The target is a MoaD/ThiS family protein from Candidatus Hadarchaeia, or possibly one domain of it. Its site centers on two adjacent tryptophans in a helix, flanked by loops that offer charged side chains and exposed backbone. The binder is a 119-residue nanobody. All structures and outcomes here come from computation, and none from experiment.

Target sequence: MVKIEARYLLMFYRYTNKWKEMIELGKERPTVRDFIEELRKRYGQKIIDALIDPKTGDVRYEPDLAEGKKAVRILLNGRMIWWLKGLDTELKDGDVIQLFG

Starting nanobody: QVQLQESGGGLVQAGGSLRLSCAASGTTFKLYIDGWYRQAPGKQREWVAGITSFGDTDYADFVKGRFTISRDNAKNTVFLQMNSLKPEDTAVYYCNRRDIRHPSRQGPWGKGTQVTVSS

Residues are numbered sequentially along each chain, not by an antibody scheme. At the start, the binder's Ile33, Trp47, Thr52 and Phe54 gather around the target's Trp82 and Trp83, while CDR3 reaches toward the target's Asp58, Tyr61 and Glu62. Each round mutates the incumbent, the best design so far, and is compared with it.

Round 1 combines T57G, I100V and P103D, and ranks far lower, with no reliable binding mode. In the incumbent, Thr57 only grazes target Trp83, but Ile100 and Pro103 both lean on target Trp82. Shrinking one and charging the other, next to target Asp58, may spoil that nonpolar patch.

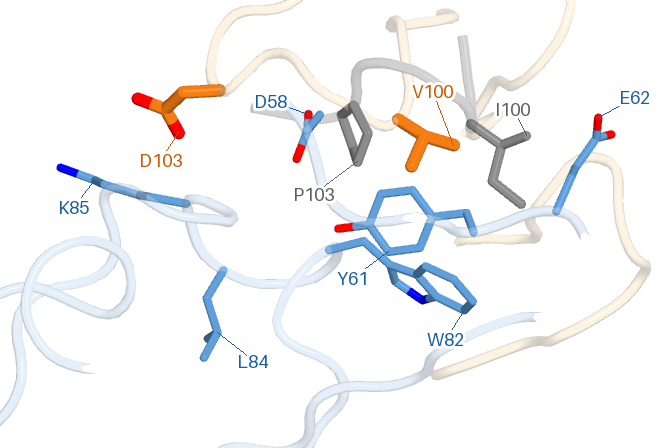
I100V and P103D near target Asp58, Tyr61 and Trp82, with old side chains gray, new ones orange and target residues blue. Each close-up shows one of several predicted models, with close polar atoms joined by dashes; a bond that most other predictions lack is treated as absent in the text.

Round 2, with G50Y, R101S and R105Y, is a much poorer predicted binder and cannot be placed convincingly. Gly50 lies near target Trp83, where a tyrosine may not fit. Arg101 had rested against target Glu62, and Arg105 had only brushed target Thr56. The three effects cannot be separated.

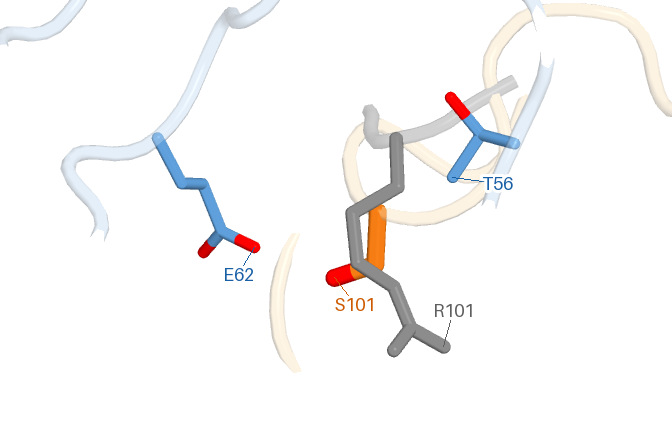
R101S, overlaid on the earlier design's pose, with target Thr56 and Glu62.

In round 3, Y59W and S104D underperform badly in silico, again leaving the pose uncertain. Tyr59 had bonded to target Arg79 through its backbone, which tryptophan also has. The likelier culprit is the loss of Ser104, which hydrogen-bonds to target Asp58 and the backbone of Leu87. An aspartate there would set like charges side by side.

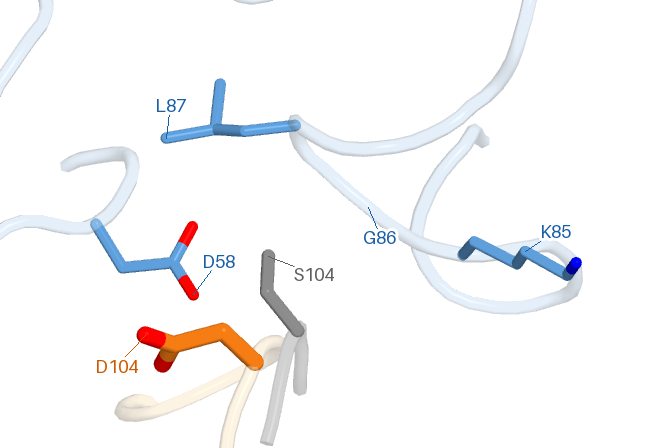
S104D, overlaid on the earlier design's pose, with target Asp58, Lys85, Gly86 and Leu87.

Round 4 tries I33V and Y59Q, and ranks about level. Valine in CDR1 still meets both target tryptophans, and Gln59 keeps the backbone bond to target Arg79. With the same contacts and no gain, the incumbent stays.

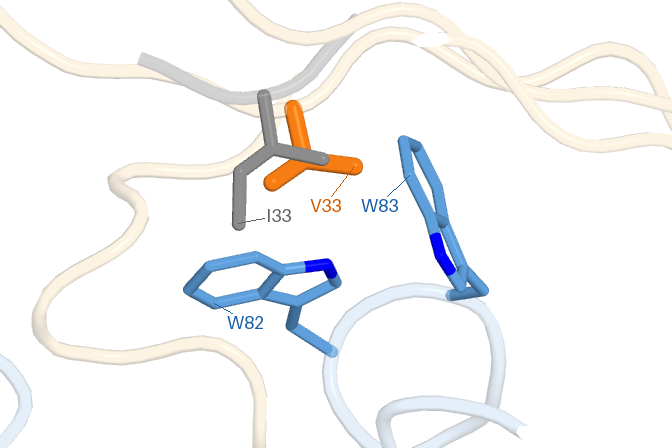
I33V beside target Trp82 and Trp83.

I100L, alone in round 5, makes no appreciable predicted difference. Leucine keeps the contact with target Trp82 but leaves Glu62, and binder Ser104 loses its bonds involving backbone atoms. The mutation is not kept.

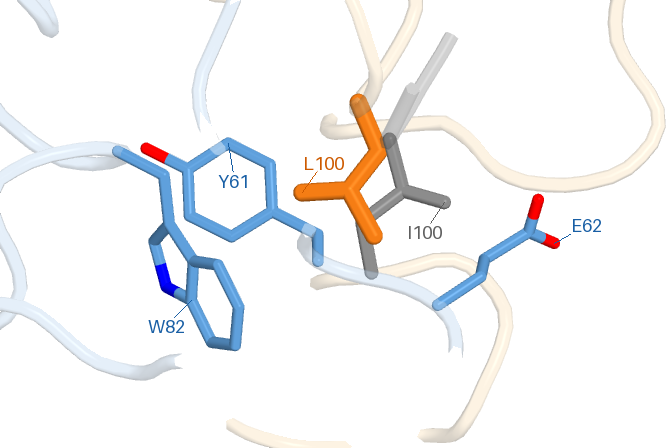
I100L with target Tyr61, Glu62 and Trp82.

Round 6 brings L31N, D58Q and P103I, and is a better predicted binder. Asn31 hydrogen-bonds to target Glu62, which leucine hardly reached. At binder position 58, glutamine trades a salt bridge with target Arg79 for hydrogen bonds to Trp83 and the backbone of Gly78 and Met80. Ile103 keeps proline's contacts with target Tyr61 and Trp82 and adds a backbone bond to target Asp58, plausibly through the amide hydrogen that proline lacks. Framework Tyr37 gains a bond to the backbone of target Trp83, while binder Tyr59 loses its bond to Arg79. The three mutations share the credit and enter the incumbent together.

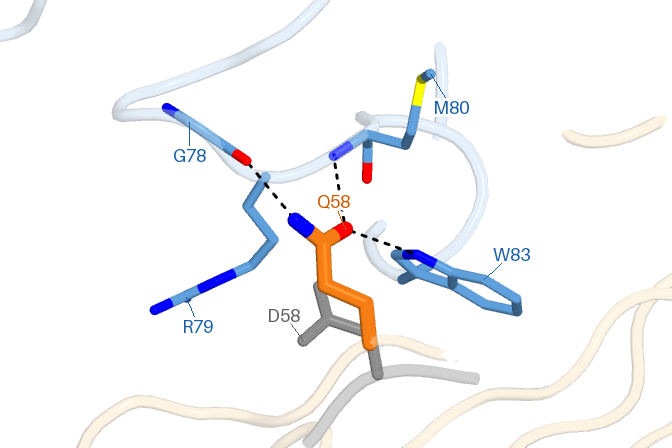
D58Q with target Gly78, Arg79, Met80 and Trp83.

Round 7 makes G50N and D56N in CDR2, and ranks far lower, with no dependable pose. Both original residues only skim target Trp83, so lost contacts explain little. Both replacements of Gly50 so far accompany a collapse, hinting at a lack of room, though neither comes alone.

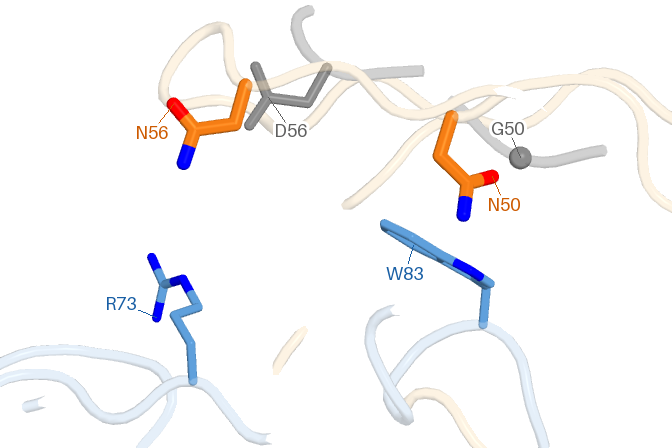
G50N and D56N with target Arg73 and Trp83.

T52R and S104E, in round 8, are expected to hurt greatly, and the complex is no longer modelled with confidence. Arginine puts a long, charged chain where compact Thr52 sat against the target tryptophans. Glutamate replaces the hydroxyl of Ser104 with an acid facing target Asp58. Either could be responsible.

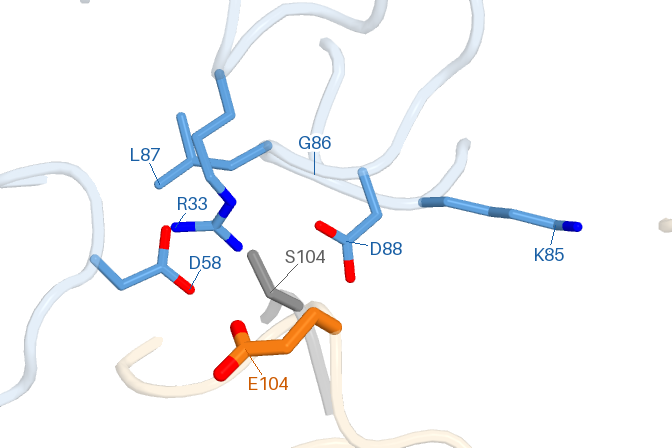
S104E with target Arg33, Asp58, Lys85, Leu87 and Asp88.

Round 9 makes only R98K, which outperforms the incumbent in silico and is carried forward. Arginine in this CDR3 position had bonded to the backbone of target Trp82, Trp83 and Leu84, and lysine keeps the bonds to Trp82 and Leu84. The contacts alone do not explain the gain, but a compact ammonium group may fit these carbonyls better than a broad guanidinium.

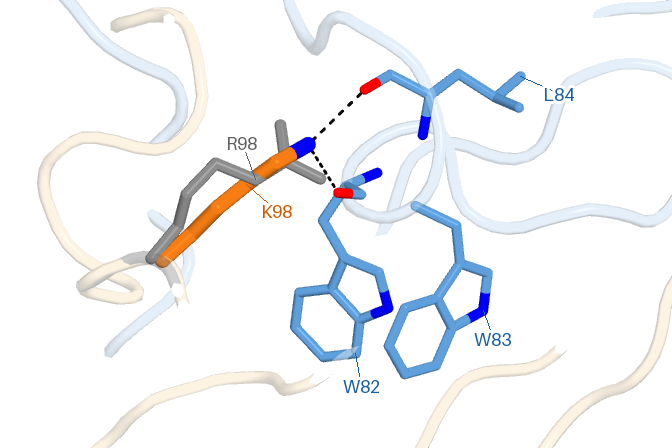
R98K with target Trp82, Trp83 and Leu84.

Q58R, in round 10, is a far poorer predicted binder with no trustworthy placement. Gln58 had hydrogen-bonded to target Gly78, Met80 and Trp83 while lying against Arg79. Aspartate and glutamine both hold a pose here, so arginine's extra length, or repulsion from target Arg79, probably does the damage.

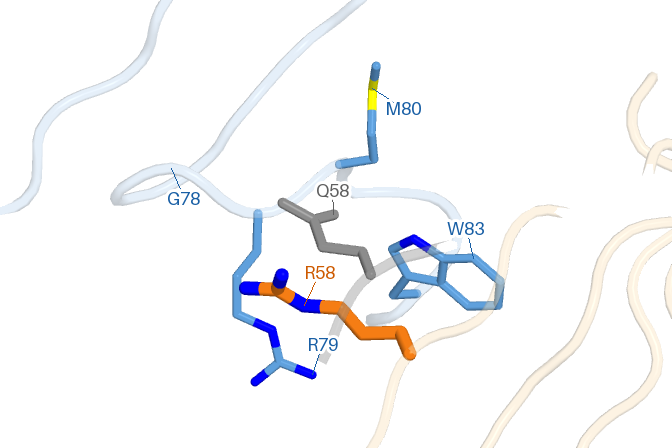
Q58R with target Gly78, Arg79, Met80 and Trp83.

Round 11 pairs S53N with I100L and ranks higher, becoming the incumbent. Position 53 has no consistent target contact before or after. Leu100 stays on target Tyr61 and Trp82 but leaves Glu62, and binder Ile103 now also reaches target Val59, Ile81 and Gly86. Meanwhile binder Asn31 loses its bond to Glu62, and binder Thr52 and Phe54 leave Trp82. A better-seated CDR3 may explain the gain, but I100L was neutral in an earlier background, so neither mutation can claim it alone.

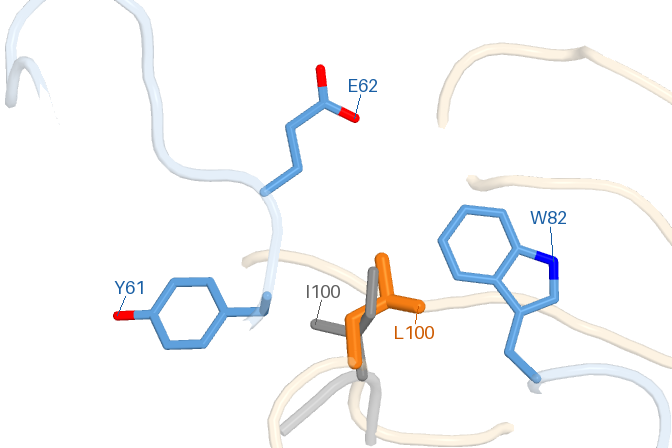
I100L with target Tyr61, Glu62 and Trp82.

Round 12, the reversion K98R, ranks lower. Arginine bonds to the same backbone of target Trp82 and Leu84 as lysine does. The preference for lysine thus holds in a second background, and presumably reflects fit, since the partners are unchanged.

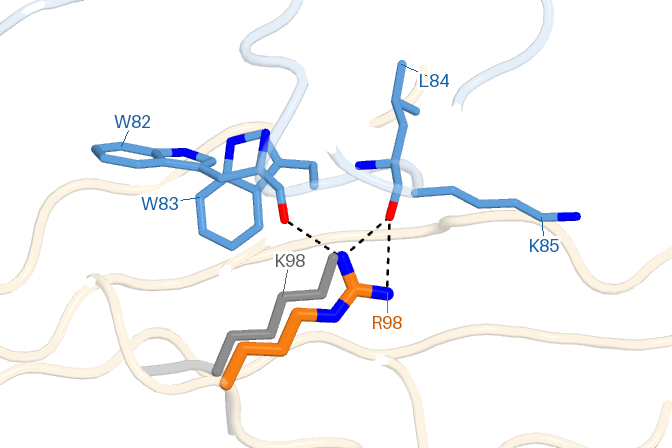
K98R with target Trp82, Trp83, Leu84 and Lys85.

With Q106V, round 13 is essentially a tie in silico, and glutamine stays. Both side chains rest against target Lys85, suggesting that this CDR3 position does not need a polar tip.

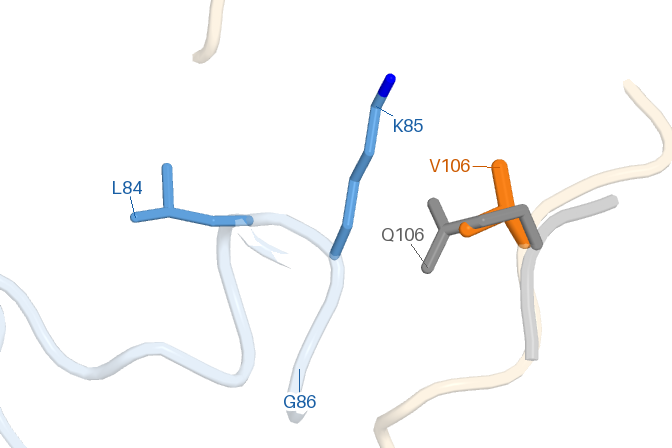
Q106V with target Leu84, Lys85 and Gly86.

Round 14 applies Q58D, K98R and I103S, and underperforms in silico. Binder Asp58 recovers the salt bridge to target Arg79 but gives up glutamine's hydrogen bonds, and Arg98 keeps lysine's partners. Ser103 adds a hydrogen bond to target Asp58 but abandons Val59, Ile81, Trp82 and Gly86. Binder Tyr37 also loses its bond. Since K98R ranks lower by itself, the cost of the other two is uncertain.

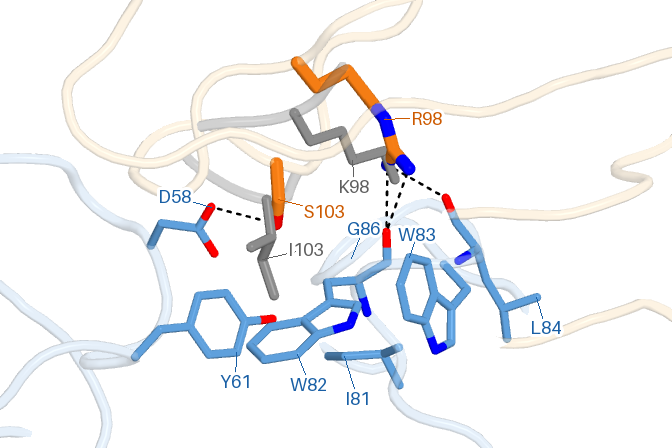
I103S and K98R with target Asp58, Ile81, Trp82, Leu84 and Gly86.

In round 15, T52S and L100S are expected to hurt. Without its methyl group, position 52 scarcely reaches target Trp83. Ser100 hydrogen-bonds to target Glu62, as binder Asn31 does again, but it no longer covers target Trp82. The new polar contacts apparently do not repay the lost cover on the tryptophans.

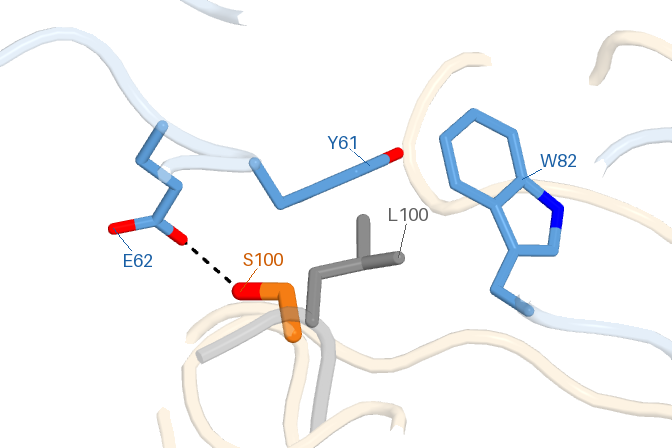
L100S with target Tyr61, Glu62 and Trp82.

Round 16 makes R101L alone and ranks far lower. Arg101 only grazes target Thr56 and Asp58, and leucine actually makes closer contact with Thr56. However, binder Ile103 slips from target Val59, Ile81 and Gly86 toward Tyr61. Arginine may steady the loop or complement the nearby target acids, roles that its direct contacts would not reveal.

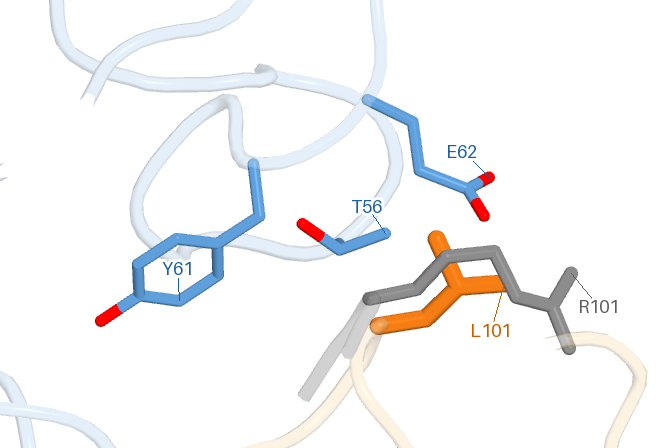
R101L with target Thr56, Tyr61 and Glu62.

I103T and S104W, in round 17, give a poorer predicted binder. Thr103 adds a hydrogen bond to target Asp58 and still touches Trp82, but loses Val59, Ile81 and Gly86. Trp104 lies against target Gly57 and Asp58 without serine's hydrogen bonds to Asp58 and Leu87. Both changes plausibly loosen the seating of CDR3.

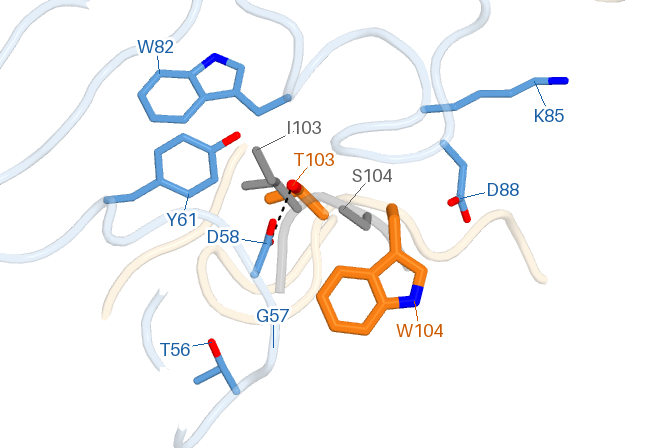
I103T and S104W with target Gly57, Asp58, Tyr61 and Trp82.

Round 18 combines I33T, R101A and I103V, and underperforms by a wide margin in silico. Thr33 still meets both target tryptophans, and Ala101 is as marginal a contact as arginine was. The shorter Val103 keeps its backbone bond and touches target Tyr61 and Trp82, but misses Val59, Ile81 and Gly86. Given round 16, losing Arg101 could account for much of the drop.

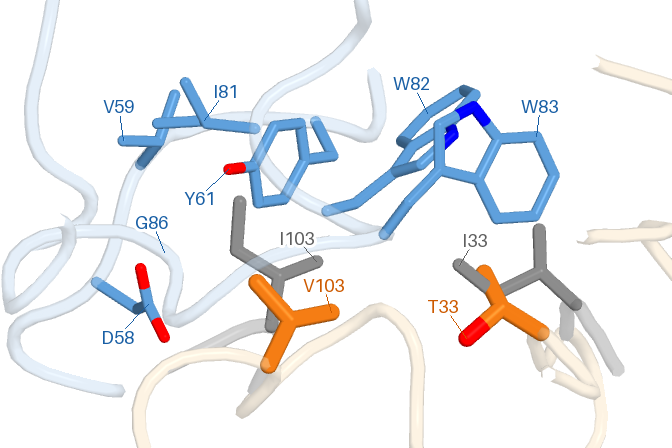
I103V and I33T with target Val59, Tyr61, Ile81, Trp82 and Trp83.

The best design overall is the incumbent from round 11, carrying L31N, S53N, D58Q, R98K, I100L and P103I. It ranks far above the start, and its interface is predicted with confidence.

Final nanobody: QVQLQESGGGLVQAGGSLRLSCAASGTTFKNYIDGWYRQAPGKQREWVAGITNFGDTQYADFVKGRFTISRDNAKNTVFLQMNSLKPEDTAVYYCNRKDLRHISRQGPWGKGTQVTVSS

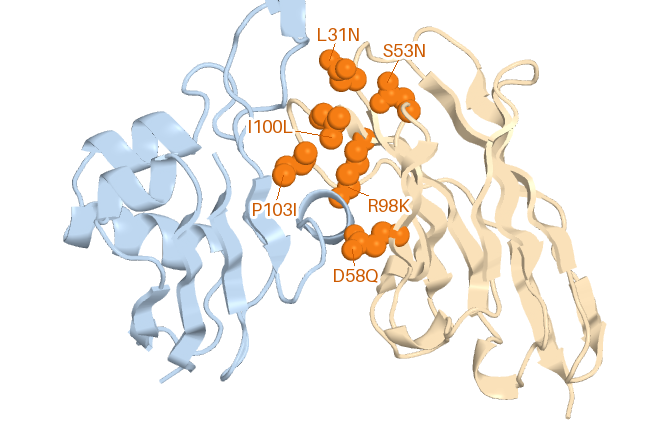
The final complex, with the target pale blue, the binder pale orange and the side chains that differ from the start as orange spheres.

Against this target, the predictions favor largely nonpolar cover for Trp82 and Trp83, supplied by binder Ile33, Trp47, Thr52, Leu100 and Ile103. Position 103 appears best served by a hydrophobic side chain large enough to reach target Val59 and Ile81, with a backbone amide free to bond to target Asp58. Around this core they favor well-fitted hydrogen-bonding groups on the binder: Lys98 for the backbone of target Trp82 and Leu84, Gln58 for target Gly78 and Trp83, Tyr37 for the backbone of Trp83, and a small Ser104 for target Asp58 and Leu87. They also favor keeping binder Arg101, despite its slight contact, while position 106 accepts valine as readily as glutamine.

The clearest things to avoid, each tested alone, are arginine at binder positions 58 or 98 and leucine at 101. With less certainty, because the mutations came in groups, the predictions disfavor acids at 103 or 104, any enlargement of Gly50, a bulky residue at 52 or 104, and trading hydrophobic cover at 100 or 103 for an extra hydrogen bond.